Shaping a nanobody against a DUF6869 domain protein

The target, a DUF6869 domain-containing protein from Gammaproteobacteria: MNALPELVSAYLIHYRSKDDALAWAYEAVDCAMHDLEHGVSLCLALIEAATNDAEIAYVASGPLEDLLTRVGCAAAEALEAPARRSSKVRLALSCVWLSPKASAYKKWYSLTQQYAYKNQGVGF

The starting nanobody: QVQLQESGGGLVQAGGSLRLSCTTSGLWYRLRLLSWFRQAPGEEREFVGAIGRRSDNTDYADSVKGRFTISRDNAKNTFYLQMNSLKTEDTAVYYCAAAEVVSGRSPESYDYWGQGTQVTVSS

Predicted starting complex, target first:
Amino acid sequence: MNALPELVSAYLIHYRSKDDALAWAYEAVDCAMHDLEHGVSLCLALIEAATNDAEIAYVASGPLEDLLTRVGCAAAEALEAPARRSSKVRLALSCVWLSPKASAYKKWYSLTQQYAYKNQGVGF
Amino acid sequence: QVQLQESGGGLVQAGGSLRLSCTTSGLWYRLRLLSWFRQAPGEEREFVGAIGRRSDNTDYADSVKGRFTISRDNAKNTFYLQMNSLKTEDTAVYYCAAAEVVSGRSPESYDYWGQGTQVTVSS
């Protein structure tokens, strides 16, 4: 399933407004983070639509982290080319907190070191 | 609106243990980082530790590693600080804090704060 402009917009509006009427967008995005193709496409669409670093960090801390945790190394591999092309994707990857036990950990960590984004990442 | 409430503070002898609780009301599912801070009189607020959305994603200040443990109970919208082998240097007001993004150790990056609970460790 392709990311829909309506879902992407609703997810970010839900973050900004805290309006429970838009909770369906949170749930729909969460559900998509079990599928490699749809999950990667949706995360990239959310990152592209984000208007500031706080929104990028929100997407990273939620759906991007979930995708990397649930789908694993294949998701991290799929994000390499986007990370080369986009500073917003690089920032998002730096805001993810993965367990060292996660299957995606080595690839994700390699991406953050190779394409490091200073001053906005997780400070742990 | 998210509200945080600490409990469990008090007076304890050095070497003793306490468990602090932080109960949340409101939008638990939006909270991505849950943390404890402390502040002694005349000092700046100090990071104690944090737990992410998963129980094995934890981080601790060097001064408390191996003595303090953070845990969470999603069914109760509550997270905890287990403090063992307490020292007089641990005496402080302890605050729970939460953020909607994974942000780190800086107090300025946390969105919600509890009122604080006093922990006093006597020699």
């Amino acid at each position: 399933m392709n990311a829909l402009p309506e879902l992407v917009s609703a997810y970010l509006i839900h973050y900004r407004s805290k309006d429970d009427a838009l909770a369906w967008a949170y749930e729909a995005v969460d559900c998509a983070m079990h599928d490699l193709e749809h999950g990667v496409s949706l995360c990239l669409a959310l990152i592209e639509a984000a208007t500031n670093d706080a929104e990028i960090a929100y997407v990273a801390s939620g759906p991007l982290e979930d995708l990397l945790t649930r789908v694993g190394c294949a998701a991290a591999e799929a994000l390499e080319a986007p990370a080369r092309r986009s500073s917003k994707v690089r920032l998002a990857l730096s805001c993810v907190w993965l367990s060292p036990k996660a299957s995606a950990y080595k690839k994700w960590y390699s991406l953050t070191q190779q394409y490091a984004y200073k001053n906005q990442g997780v400070g742990f | 609106q998210v509200q945080l409430q600490e409990s469990g503070g008090g007076l304890v002898q050095a070497g003793g243990s306490l468990r602090l609780s932080c109960t949340t009301s409101g939008l638990w599912y939006r909270l991505r980082l849950l943390s404890w801070f402390r502040q002694a009189p005349g000092e700046e607020r100090e990071f104690v530790g944090a737990i992410g959305r998963r129980s094995d994603n934890t981080d601790y200040a060097d001064s408390v590693k191996g003595r303090f443990t953070i845990s969470r109970d999603n069914a109760k919208n509550t997270f905890y600080l287990q403090m063992n082998s307490l020292k007089t240097e641990d005496t402080a007001v302890y605050y729970c804090a939460a953020a909607e993004v994974v942000s780190g150790r800086s107090p300025e990056s946390y969105d919600y704060w509890g009122q604080g609970t006093q922990v006093t460790v006597s020699s």

The site spans helical target residues, including H14, Y26, Y58, S61 and D66, and loops bearing K18, W97 and F124. Numbering is sequential along each chain, with no antibody scheme applied. All structures and outcomes come from comparing computer predictions, and none is measured. Each design is judged against the current lead, initially the starting nanobody.

The first design changes D to S at position 59 and S to F at position 103, and is predicted to bind better. In CDR2, serine lies against target W97 and F124, as aspartate did. In CDR3, residue 103 goes from grazing target G121 to resting on A57 and forming a backbone hydrogen bond with G123, plausibly the source of the gain. Both mutations carry forward.

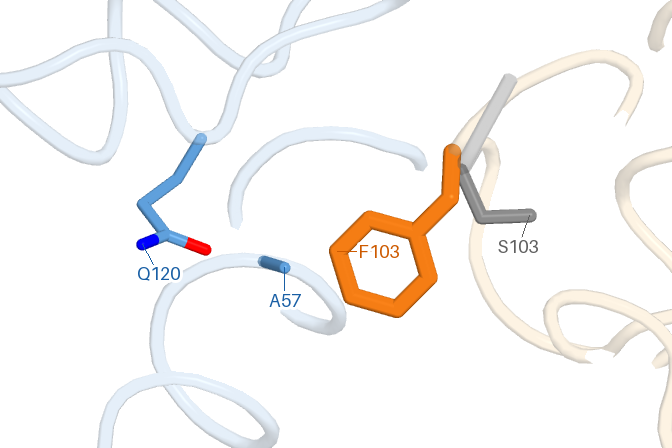
S to F at position 103 with target A57 and Q120; close-ups show old side chains in gray, new ones in orange and target residues in blue. These views use one predicted model apiece and draw its polar contacts as dashes; a bond that most other predictions lack is treated as absent in the text.

Changing R to I at position 30 and R to G at position 32, both in CDR1, worsens predicted binding. Isoleucine touches target K18 but cannot replace arginine's hydrogen bonds to H14 and Y15. Glycine gives up hydrogen bonds to target Y11, Y58 and S61. These losses probably outweigh removing a positive charge beside K18.

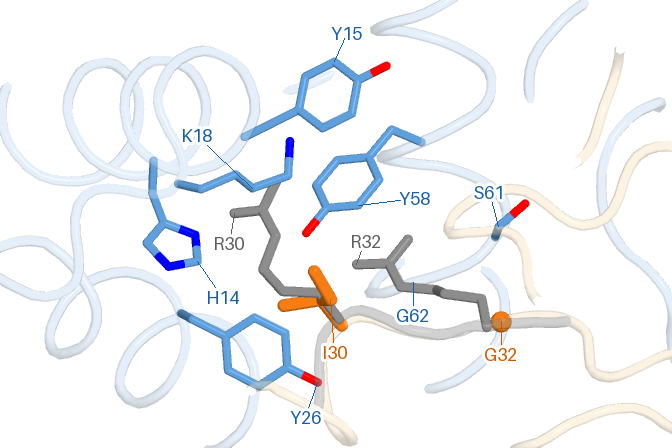
R to I at position 30 and R to G at position 32, with target H14, Y15, K18, Y58 and S61.

With Y to R at position 29 and R to M at position 32, the nanobody is predicted to bind far worse. Arginine gains a salt bridge to target E27 but loses tyrosine's hydrogen bonds to H14 and D20. Methionine still covers target Y58, S61 and G62, without hydrogen bonding, so both positions shed polar contacts.

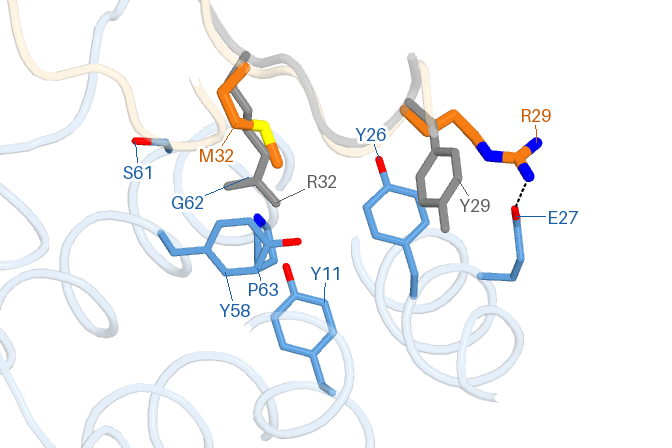
Y to R at position 29 and R to M at position 32, with target Y26, E27, Y58 and S61.

The next design, Y to T at position 29 and V to Y at position 101, is predicted to bind worse. The short threonine makes no lasting contact, and neighbouring binder R30 loses its backbone partners at target H14 and Y15. Tyrosine at 101 reaches target A54 as well as A57 and Y58, apparently too little to compensate.

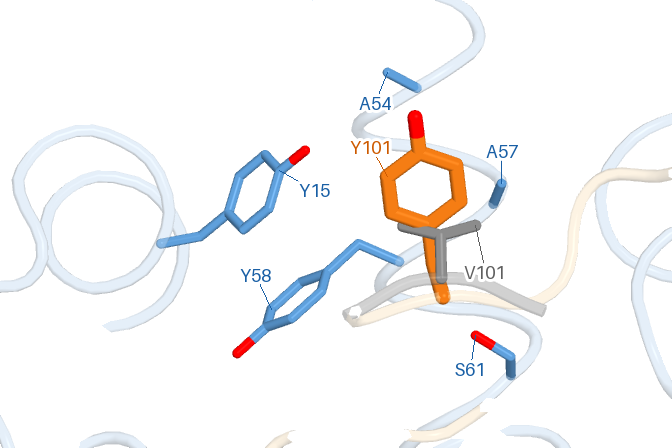
V to Y at position 101, with target A54, A57 and Y58.

Pairing L to Y at position 27 with Y to E at position 112 gives worse predicted binding. Both original residues only brush the target. The new tyrosine hydrogen bonds to the target K18 backbone and leans on D20, while glutamate finds no partner. Binder F103 loses its bond to G123, but the contacts offer no clear explanation.

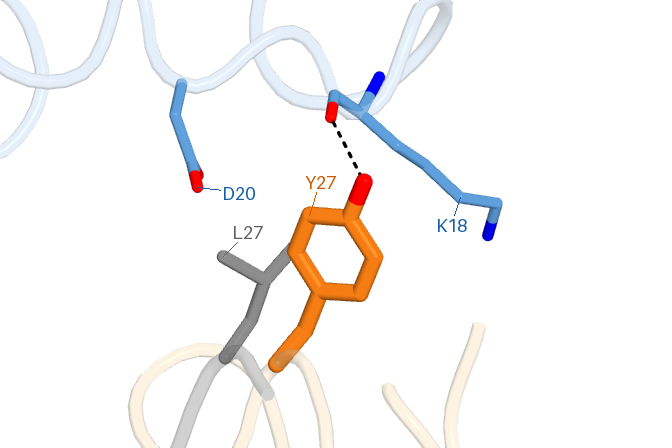
L to Y at position 27, with target K18 and D20.

R to F at position 54 and D to Y at position 56 leave predicted binding about the same. Phenylalanine touches target T69 as arginine did, and tyrosine exchanges a hydrogen bond to S99 for simple contact. These CDR2 positions seem tolerant, and the current lead stays.

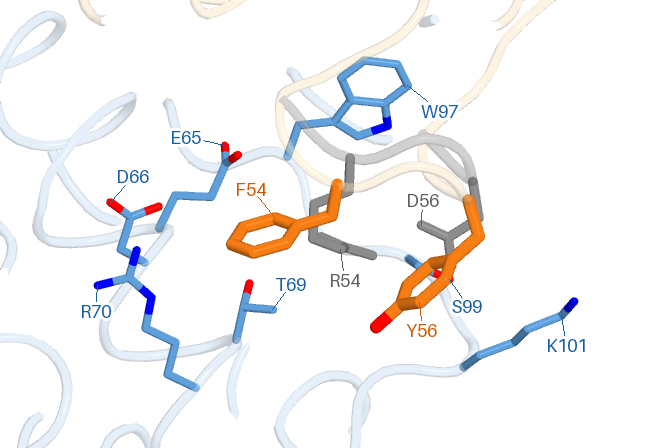
R to F at position 54 and D to Y at position 56, with target T69 and S99.

A design with R to G at position 32 and R to S at position 53 is predicted to bind worse. Neither small residue keeps hold of the target, so the hydrogen bonds from 32 and the salt bridge from 53 to target D66 vanish. Binder R54 takes over that bridge, seemingly without making up the loss.

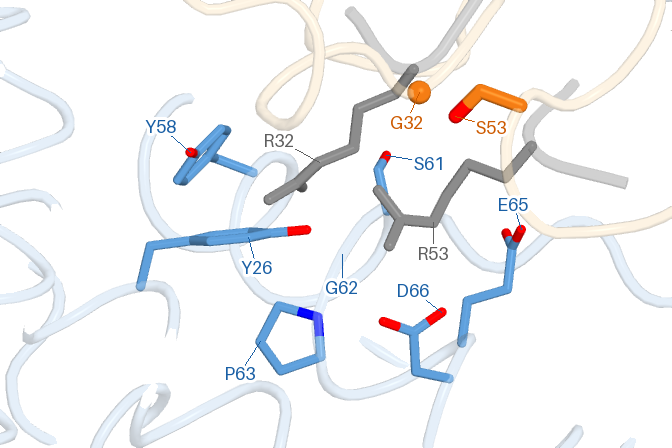
R to G at position 32 and R to S at position 53, with target Y58, S61 and D66.

Changing R to H at position 32 and R to K at position 53 improves predicted binding. Histidine still covers target Y58, S61 and G62, and trades arginine's hydrogen bonds for one to Y26. Lysine keeps the D66 salt bridge, also bonds to Y26, and avoids arginine's close approach to the like-charged target R70. More compact polar groups may fit here more easily. This becomes the current lead.

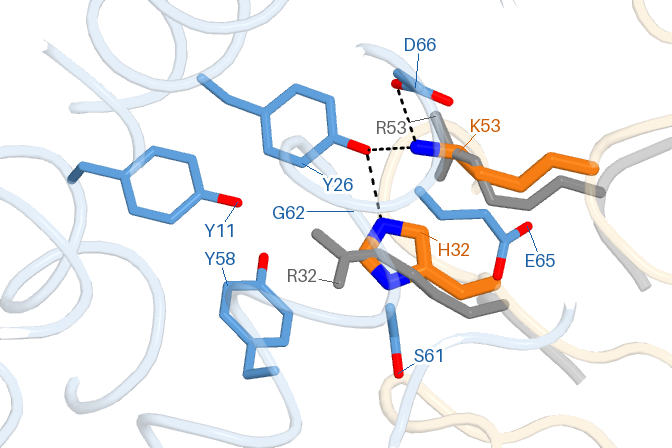
R to H at position 32 and R to K at position 53, with target Y26, Y58, S61 and D66.

L to K at position 33, together with G to L at position 104, makes predicted binding far worse. Lysine gains a salt bridge to target E65 and stays on W97 but leaves F124. Leucine at 104 settles against W97, G123 and F124, where glycine had little contact, and binder F47 and A50 lose F124. Charge or added bulk may disrupt this aromatic patch.

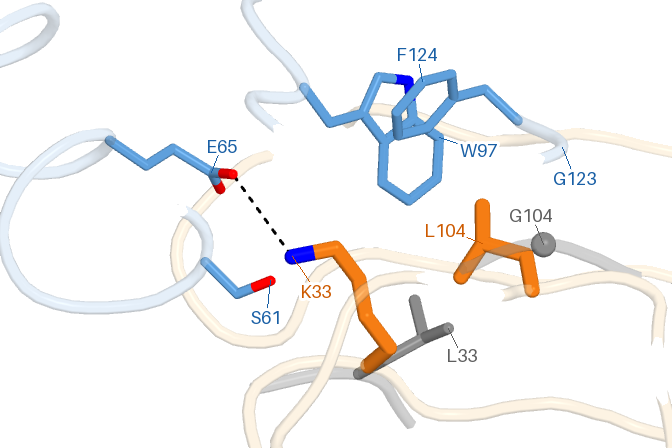
L to K at position 33 and G to L at position 104, with target E65, W97, G123 and F124.

The combination of Y to Q at position 29 and G to R at position 104 is predicted to bind far worse. Glutamine retains contact with target Y26 but, like the earlier replacements, misses H14 and D20. Arginine merely skims target G121, and losing glycine's flexibility may also strain CDR3.

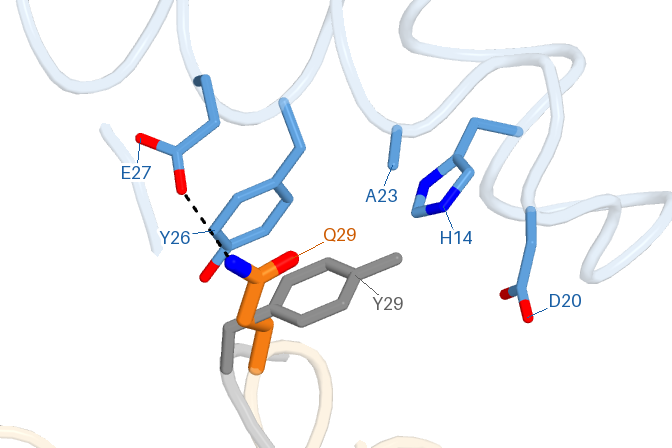
Y to Q at position 29, with target H14, D20 and Y26.

With S to D at position 59 and V to I at position 101, predicted binding is better. The restored aspartate meets target W97 and F124 just as serine did. Isoleucine extends valine's contact with target A57 and Y58 to A54, likely filling this nonpolar surface more fully. Tyrosine also reached A54, but it is bulkier and came with the loss of binder Y29. Both mutations enter the current lead.

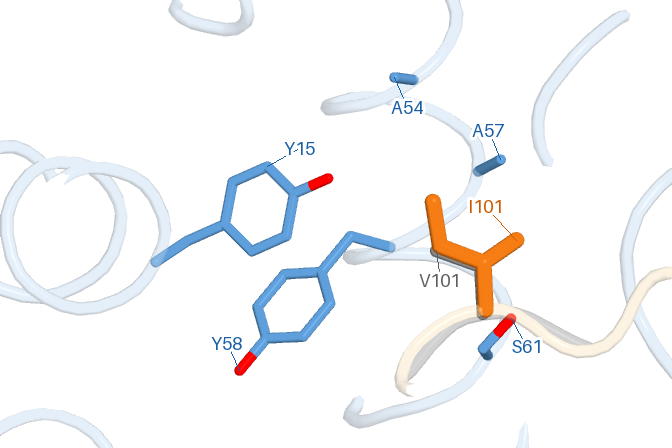
V to I at position 101, with target A54, A57 and Y58.

S to N at position 106 and S to R at position 109 make little difference to predicted binding. Neither CDR3 position engages the target before or after, and the mutations are not kept.

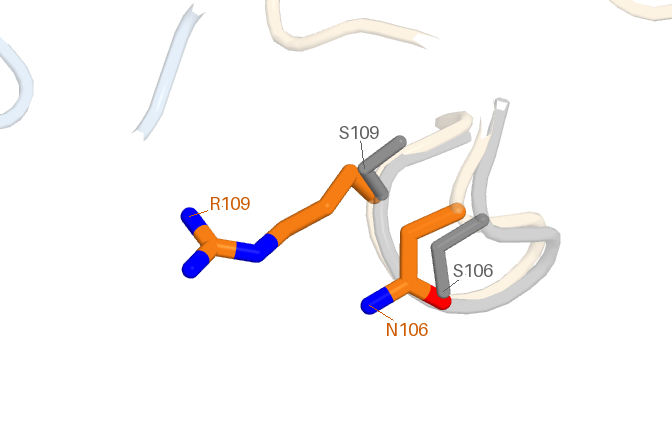
S to N at position 106 and S to R at position 109, with no target residue near enough to draw.

Changing E to A at position 100 and R to H at position 105 yields a design predicted to bind far worse. Alanine still touches target Y58 but forfeits glutamate's salt bridge to K18, a likely cost. Histidine keeps arginine's contact with target F124, although binder A50 loses that residue.

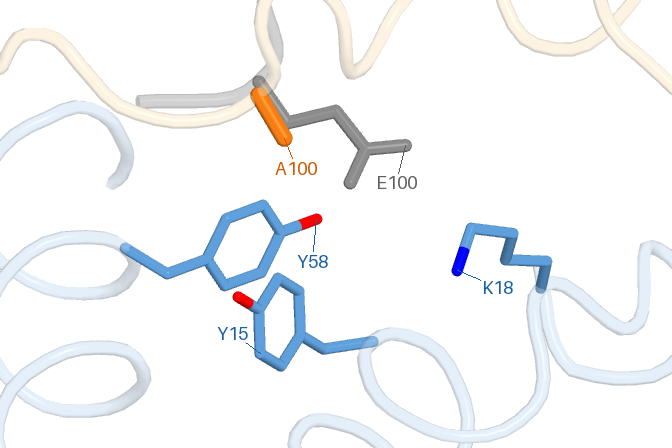
E to A at position 100, with target Y15, K18 and Y58.

For L to F at position 33 and V to L at position 102, the prediction is far worse binding. Phenylalanine meets target S61 and W97 but lets go of F124. Leucine loses valine's backbone hydrogen bond to S61 and its seat against W97 and F124, only grazing V122 and G123. The larger pair probably overfills the space.

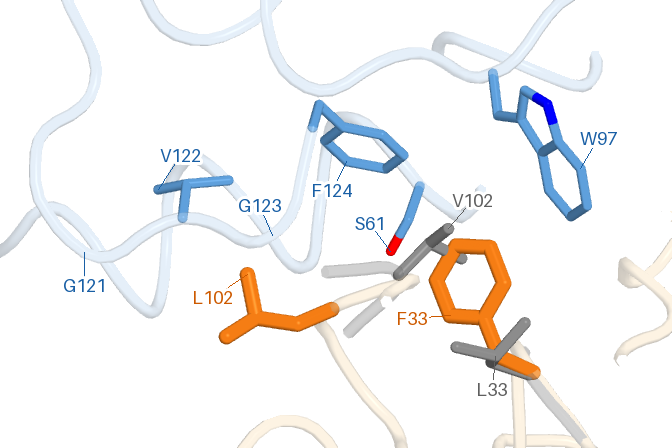
L to F at position 33 and V to L at position 102, with target S61, W97 and F124.

L to I at position 33 and D to S at position 59 are predicted to bind about as well as the current lead. Both positions keep their contacts with target W97 and F124. Isoleucine matches leucine in size and nonpolar character, which may explain the tolerance. The current lead stays.

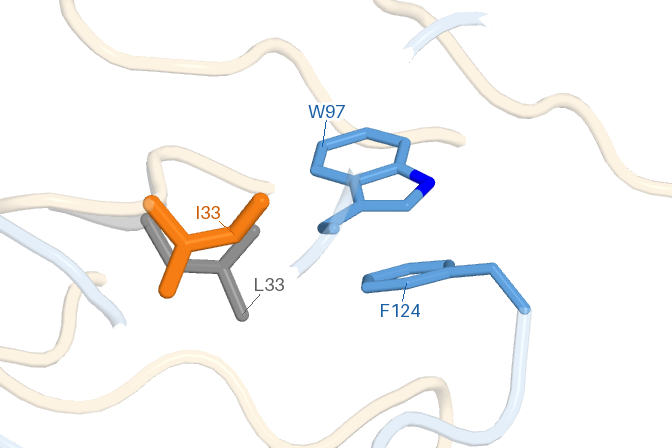
L to I at position 33, with target W97 and F124.

The best design overall is the eleventh, which differs from the start by H32, K53, I101 and F103 and is predicted to bind far better: QVQLQESGGGLVQAGGSLRLSCTTSGLWYRLHLLSWFRQAPGEEREFVGAIGKRSDNTDYADSVKGRFTISRDNAKNTFYLQMNSLKTEDTAVYYCAAAEIVFGRSPESYDYWGQGTQVTVSS

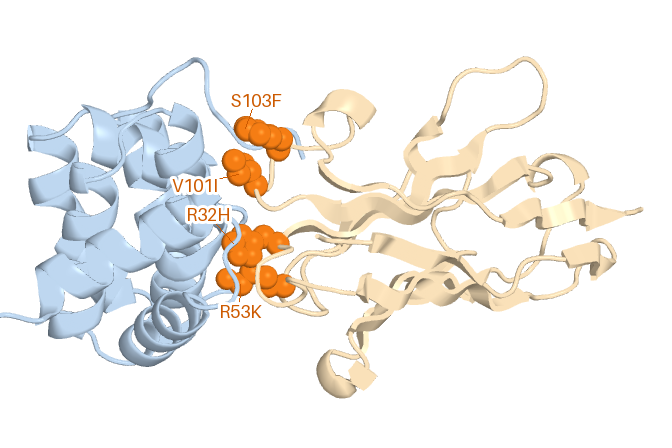
The final complex, with the target in pale blue, the nanobody in pale orange and side chains that differ from the start as orange spheres.

Because mutations came in pairs, the role of each position is inferred. On the polar side of the site, the predictions favor binder Y29 and R30 hydrogen bonding around target H14, histidine at 32 against Y26 and Y58, a positive residue at 53 for D66, and glutamate at 100 for K18. On the nonpolar side, they favor isoleucine at 101 over target A54, A57 and Y58, leucine or isoleucine at 33 and valine at 102 against W97 and F124, phenylalanine at 103 and glycine at 104. Positions 54, 56, 59, 106 and 109 appear more forgiving. The predictions argue against replacing Y29, stripping polar side chains from 30, 32, 53 or 100, and adding charge or bulk at 33, 102 or 104, even when the new residue makes contacts of its own.